# Mutations in a nanobody against an HTH cro/C1-type domain-containing protein

The target is an HTH cro/C1-type domain-containing protein, a member of a helix-turn-helix family commonly associated with DNA binding.

Target sequence: MKNKVRELRQAANMTQQQLAELVYVSSRTIISLEKGQYNPSLLLAYRIACVFGTTVENLYCLAENKALEDQQYEDLQ

Starting nanobody: QWQLVESGGGLVQAGGSLRLSCTASGFIFSLIDLGWYRQTAGNEREWVAFITSGGRTAYADSVKGRFTISRDNAKNTVYLQMNSLKPEDTAVYYCAANTRSGERRRHWGQGTPVTVSS

A model of the two together, with the target as the first chain:
């Protein structure tokens, strides 16, 4: 799922390990979600949003991701 | 309403120490995450340290090993202990809080200036 985690973390000069320790996950989990290869739990997304002072909606680009998924469902019809 | 008030800044010689405090008023302090940031003239605010409601901490590489963030939930206060200060640490230091209530914007204090002379 497209997200801004890498951009916001890099703007803060924070390592993947530093973010992982703040939100109770491994650095591998942070690496995977930054690549869009892992969808976090609602609370994990919220913890990350709290670190960066933003919303889950903004952090995870929910309007865009929803629109893309809606189109995929329509394409299967 | 959230209010953040920083204190403890001042003039200090290189190699010295300062302890900054930030007192929060508003909702339940034990539920908020807090950070310290700093800003020099003409630059954007730079992240320094962060502490979660659960007590997890992280530090910018430039301050790791020299600065310690801590919180005292009974006093609604977050601290930044700054040791081995360098002239490069000269900045206005800001406390920031991320809360669940209302707008999910970072709340800032007014700042406390720190000057480290050589």
């Amino acid at each position: 799922m497209k997200n801004k985690v890498r951009e916001l973390r890099q703007a803060a000069n924070m390592t993947q390990q530093q973010l992982a320790e703040l939100v109770y996950v491994s650095s591998r989990t942070i690496i995977s979600l930054e690549k869009g290869q892992y969808n976090p739990s609602l609370l994990l997304a919220y913890r990350i949003a709290c670190v960066f002072g933003t919303t889950v909606e903004n952090l995870y680009c929910l309007a865009e991701n929803k629109a893309l998924e809606d189109q995929q469902y329509e394409d299967l019809q | 309403q959230w209010q953040l008030v920083e204190s403890g800044g001042g003039l200090v010689q290189a190699g010295g120490s300062l302890r900054l405090s930030c007192t929060a008023s508003g909702f339940i302090f034990s539920l908020i995450d807090l950070g310290w940031y700093r800003q020099t003239a003409g630059n954007e605010r730079e992240w320094v340290a962060f502490i979660t409601s659960g007590g997890r901490t992280a530090y910018a590489d430039s301050v790791k090993g020299r600065f310690t963030i801590s919180r005292d939930n009974a006093k609604n206060t977050v601290y930044l202990q700054m040791n081995s200060l360098k002239p490069e640490d000269t900045a206005v230091y800001y406390c920031a809080a991320n809360t669940r209530s209302g707008e999910r914007r970072r709340h800032w204090g007014q700042g406390t200036p720190v000057t480290v002379s050589s």

Numbering runs sequentially along each chain rather than by an antibody scheme. The site is mostly helical and joins two stretches of the target. One includes helical A12, Q18, E21 and L22, with M14 and Y24 in loops. The other includes helical Y46, R47, C50, V51 and F52, followed by loop residues G53, T54 and T55.

In the starting model, the nanobody's CDR2 lies over target L22, its framework residue W47 rests against target M14 and Q18, and its CDR3 meets the second stretch. Every structure and every effect on binding described here comes from computation, not from experiment. The starting nanobody serves as the current lead until a variant improves on it.

## Step 1: D33Y

Binder D33, in CDR1, only grazes target C50. For this binder, D33Y is predicted to help binding greatly, and the variant becomes the current lead.

The tyrosine packs against target C50 and V51. Elsewhere, binder D61 gains a hydrogen bond to target Q18, and binder R105 settles against target G53 and T54. An aromatic ring probably suits the nonpolar C50 and V51 patch better than a short carboxylate, which is costly to remove from water.

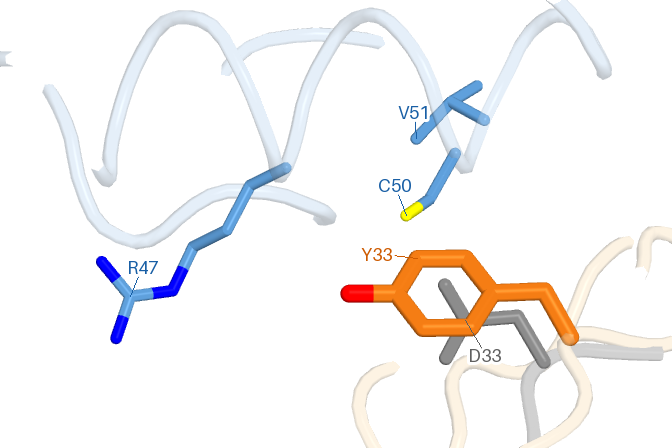
D33Y beside target R47, C50 and V51, with the old side chain in gray, the new one in orange and target residues in blue. Throughout, dashed lines are the polar contacts of just the one model drawn; the description keeps to bonds found in a majority of the models.

## Step 2: Y33A

Y33A reduces the binder ring that covers target C50 and V51 to a methyl group. The prediction is a much worse binder, so the current lead keeps Y33.

The variant cannot be placed reliably on the target, leaving its contacts unknown. Alanine is presumably too short to cover the patch.

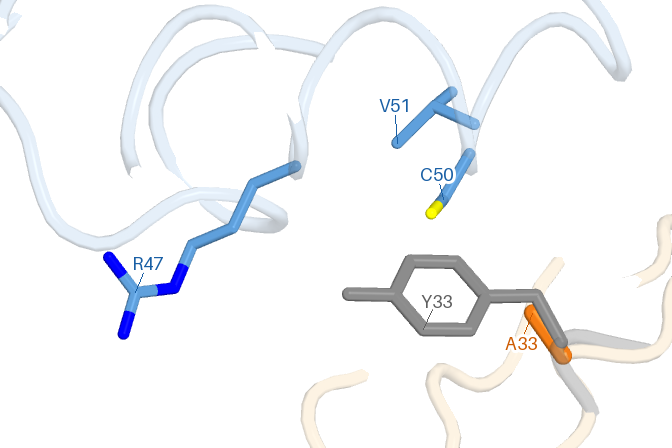
Y33A laid onto the earlier design's pose, with target R47, C50 and V51.

## Step 3: Y33G and R100Y

Y33G removes the binder side chain lying on target C50 and V51. R100Y replaces a CDR3 arginine that hydrogen-bonds to target Y46 and packs against Y46 and C50. With both mutations, affinity is expected to fall sharply, and neither is kept.

No dependable binding arrangement emerges. Glycine gives up the ring's packing and adds backbone flexibility, which could explain the loss, although this step does not separate the two mutations.

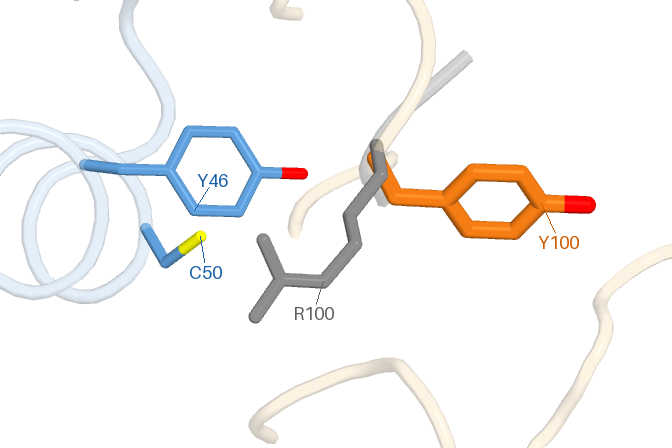
R100Y, one of the paired mutations, with target Y46 and C50.

## Step 4: Y33A and R100Y

Here alanine replaces the binder's Y33 over target C50 and V51, while tyrosine again replaces its R100 beside target Y46 and C50. The pair is predicted to hinder binding severely, and the current lead stands.

The model again fails to settle on a complex. Because Y33A alone has a similar outcome, losing the ring is a sufficient explanation, and little can be concluded about R100Y.

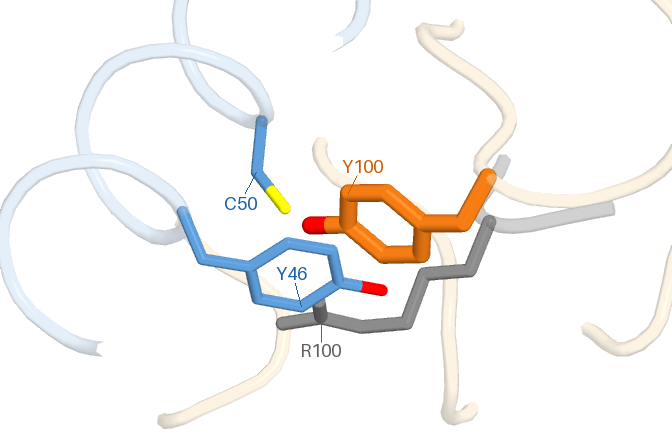
R100Y, here paired with Y33A, near target Y46 and C50.

## Step 5: Y59F

Binder Y59, in CDR2, hydrogen-bonds to target Q18 through its backbone, and Y59F removes only its side-chain hydroxyl. The modelled result is a worse binder, so Y59 stays.

Phenylalanine preserves the backbone bond, and the contacts do not explain the decline.

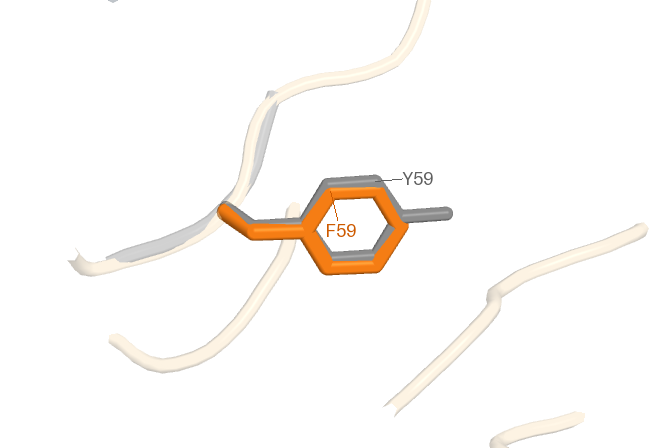
Y59F, with no target residue close enough to be drawn.

## Step 6: G54P

Binder G54, in CDR2, makes marginal contact with target Y24. With G54P, predicted affinity stays about where it is, and the mutation is not carried forward.

Proline rests against target Y24, and binder W47 gains contact with target A12. The added packing may be too peripheral to matter, or may be offset by proline's constraint on the loop.

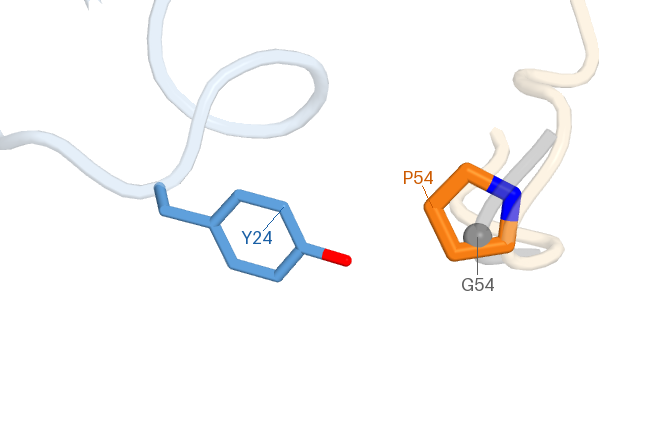
G54P next to target Y24.

## Step 7: F50M

Binder F50, in CDR2, bridges the two stretches of the site by touching target L22 and V51. F50M is computed to help binding, and this variant becomes the current lead.

Methionine touches the same two residues, while binder R100 loses its hydrogen bond to target Y46. A flexible nonpolar chain may fit between the branched leucine and valine better than a rigid ring does, though the contacts alone do not show this.

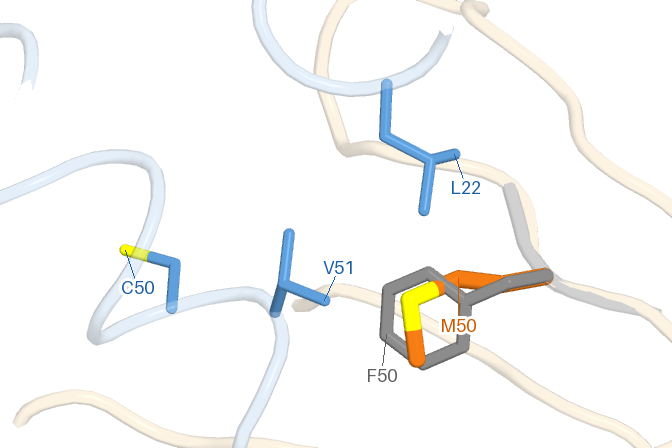
F50M among target L22, C50 and V51.

## Step 8: T52I

Binder T52, in CDR2, sits against target L22. T52I yields what is predicted to be a much weaker binder, and T52 is retained.

Isoleucine reaches both target L22 and Y24, but binder R56 loses contact with L22 and binder A58 with target Q18. The larger side chain seems to gain its contact by disturbing how the rest of CDR2 sits.

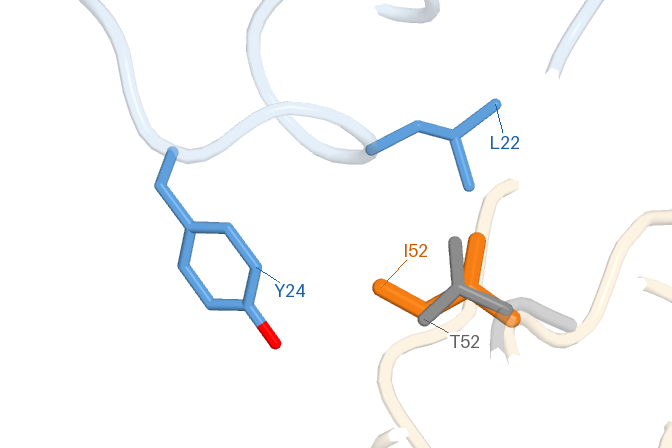
T52I with target L22 and Y24.

## Step 9: A58E

The methyl group of binder A58, in CDR2, nestles against target Q18 and L22. With A58E, affinity is expected to drop steeply, so the current lead is unchanged.

There is no trustworthy model of this complex. Glutamate probably brings too much bulk into a tight space and puts a charge against the target's leucine.

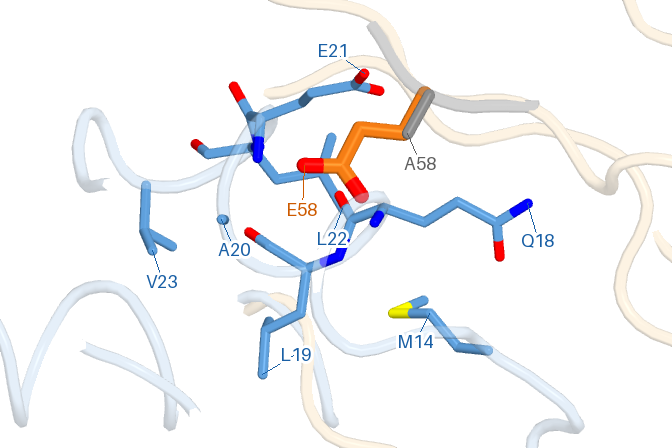
A58E laid onto the earlier design's pose, with target residues including M14, Q18, E21 and L22.

## Step 10: R56H

Binder R56, in CDR2, hydrogen-bonds to the backbone of target E21 and lies along L22 and Y24. R56H strongly hinders predicted binding and is dropped.

The variant's position on the target is uncertain. Histidine likely lacks the reach that lets arginine pack along its length while donating a hydrogen bond from its tip.

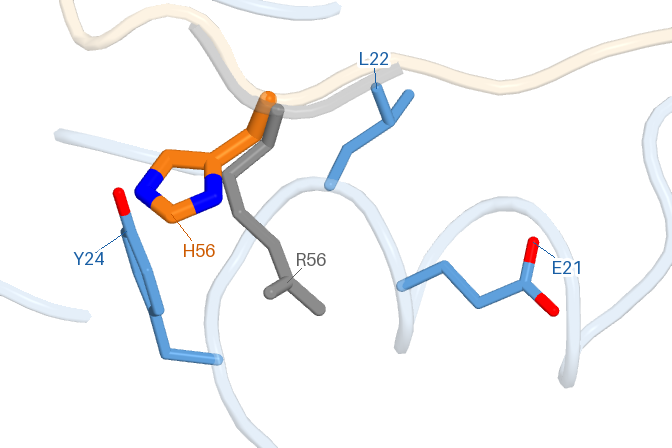
R56H laid onto the earlier design's pose, with target E21, L22 and Y24.

## Step 11: Y33M and R106F

Binder Y33 covers target C50 and V51, and binder R106, in CDR3, hydrogen-bonds to the backbone of target F52. Together, Y33M and R106F give a far poorer binder in the model, and neither is adopted.

M33 touches target V51 but not C50, and F106 trades the hydrogen bond for packing against target F52 and G53. Binder T52 gains a hydrogen bond to target Y24. However, binder R56 and A58 lose contact with target L22 and Q18, respectively, and binder N98 loses its bond to the backbone of target V51. These scattered losses suggest a shifted interface, for which either mutation or both could be responsible.

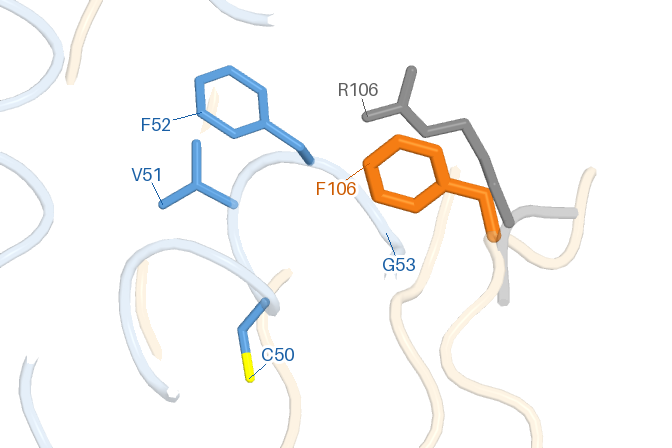
R106F with target C50, V51, F52 and G53.

## Step 12: T57R

Binder T57, in CDR2, only brushes target E21 and L22. With T57R, computed affinity holds roughly steady, and the current lead keeps threonine.

Arginine makes equally slight contact and shows no salt bridge to target E21. This side chain probably points largely away from the interface.

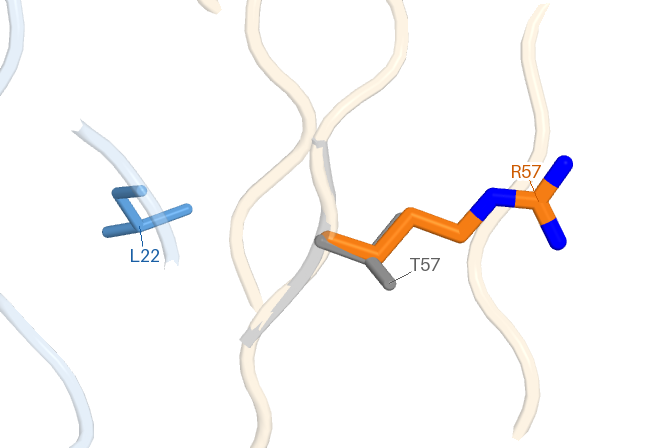
T57R near target L22.

## Step 13: A58T

A58T puts a modestly larger, uncharged residue where the binder's alanine meets target Q18 and L22. It is predicted to hinder binding greatly, so A58 remains.

Threonine keeps both contacts, but binder R56 comes away from target L22. Taken with A58E, this suggests that the position has little spare room, whatever the charge.

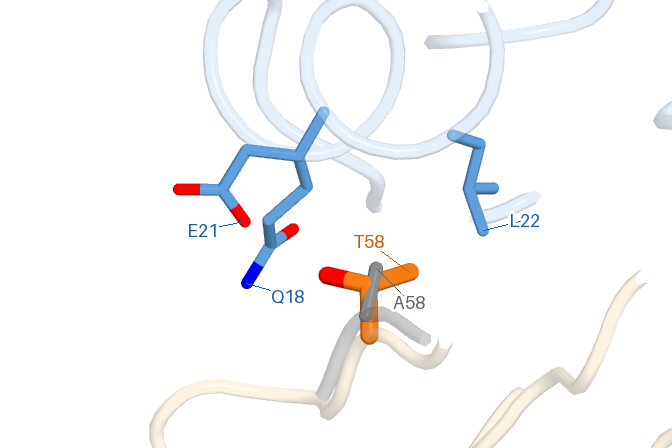
A58T with target Q18, E21 and L22.

## Step 14: T57I and R100Y

Binder T57 lies at the fringe of target E21 and L22. Binder R100, in the current lead, packs against target Y46 and C50 and hydrogen-bonds to the backbone of T54. T57I with R100Y is predicted to make a better binder, and both enter the current lead.

I57 still scarcely meets the target, while Y100 replaces the arginine's contacts with a hydrogen bond from its own backbone to target Y46. Isoleucine might stabilize the local strand, or tyrosine might reposition CDR3. Neither is tested alone, so the gain belongs to the pair.

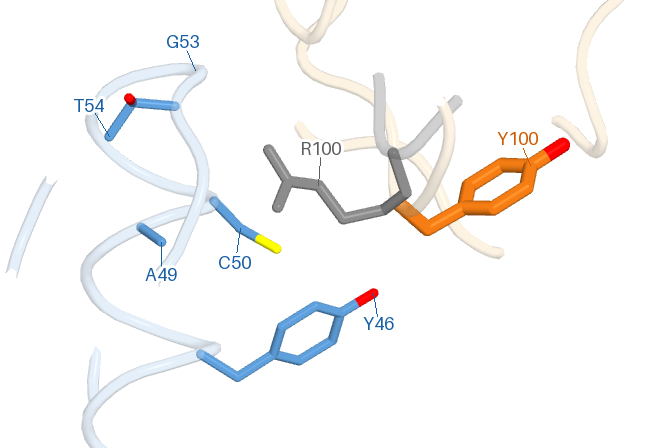
R100Y with target Y46, A49, C50, G53 and T54.

## Step 15: R56W and I57M

Binder R56 bonds to the backbone of target E21 and rests on L22 and Y24, whereas its neighbor I57 hardly reaches E21 and L22. With R56W and I57M, affinity is expected to decrease sharply, and both are discarded.

No convincing placement is found. Given R56H and the tolerance at position 57, loss of the arginine is the likelier cause, although it is not isolated here.

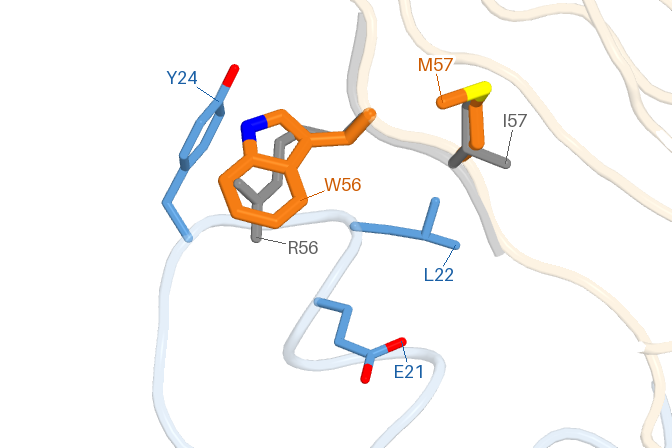
R56W and I57M laid onto the earlier design's pose, with target E21, L22 and Y24.

## Step 16: Y33L

Y33L exchanges the binder's ring over target C50 and V51 for a branched aliphatic chain. The mutation hinders modelled binding, and Y33 is kept.

Leucine still contacts both residues. Binder N98 gains packing with target C50, and binder Y100 with target Y46 and C50, yet these additions do not compensate. Nonpolar character apparently supplies part of what this position needs, with the broad tyrosine ring fitting better.

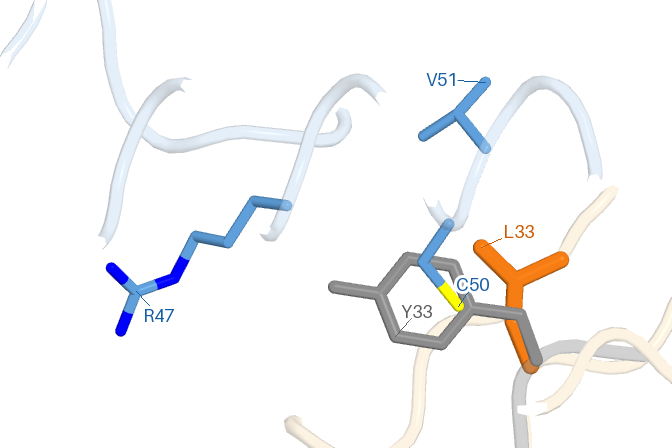
Y33L with target R47, C50 and V51.

## Final design: D33Y, F50M, T57I and R100Y

The best design is the one reached in step 14. It is predicted to bind far better than the starting nanobody, and its interface is modelled with confidence.

Final sequence: QWQLVESGGGLVQAGGSLRLSCTASGFIFSLIYLGWYRQTAGNEREWVAMITSGGRIAYADSVKGRFTISRDNAKNTVYLQMNSLKPEDTAVYYCAANTYSGERRRHWGQGTPVTVSS

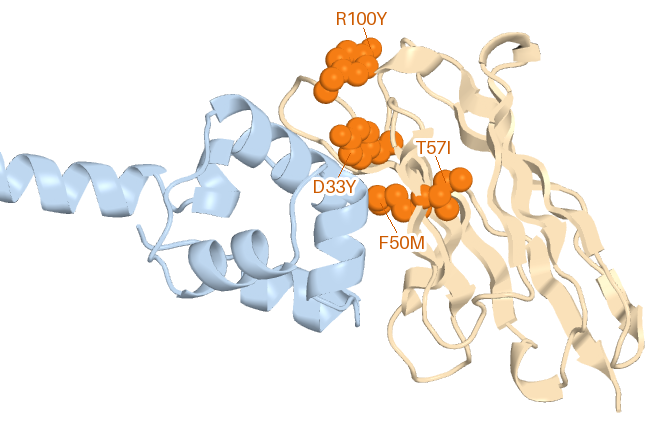
The whole final complex, with the target in pale blue, the binder in pale orange and the side chains that differ from the start as orange spheres.

## What this target wants from a binder

The predictions favor close nonpolar coverage of target L22, C50 and V51. At binder position 33, tyrosine is the best residue tried, with leucine falling short and alanine or aspartate far behind. At position 50, methionine is preferred to phenylalanine.

Around target L22, the models favor compact binder residues, T52 and A58, alongside the long R56 that reaches the backbone of target E21. Position 57 is more permissive, and I57 with Y100 is favored as a pair. Tyrosine is preferred to phenylalanine at 59, for unclear reasons. The final model also places binder W47 and D61 against target Q18, and bonds binder N98 and R106 to the target backbone from C50 to F52, though none of these is mutated alone.

The predictions argue against shrinking binder position 33, enlarging 52 or 58, and replacing R56. A new contact is unlikely to pay off if it disturbs how CDR2 sits on target L22.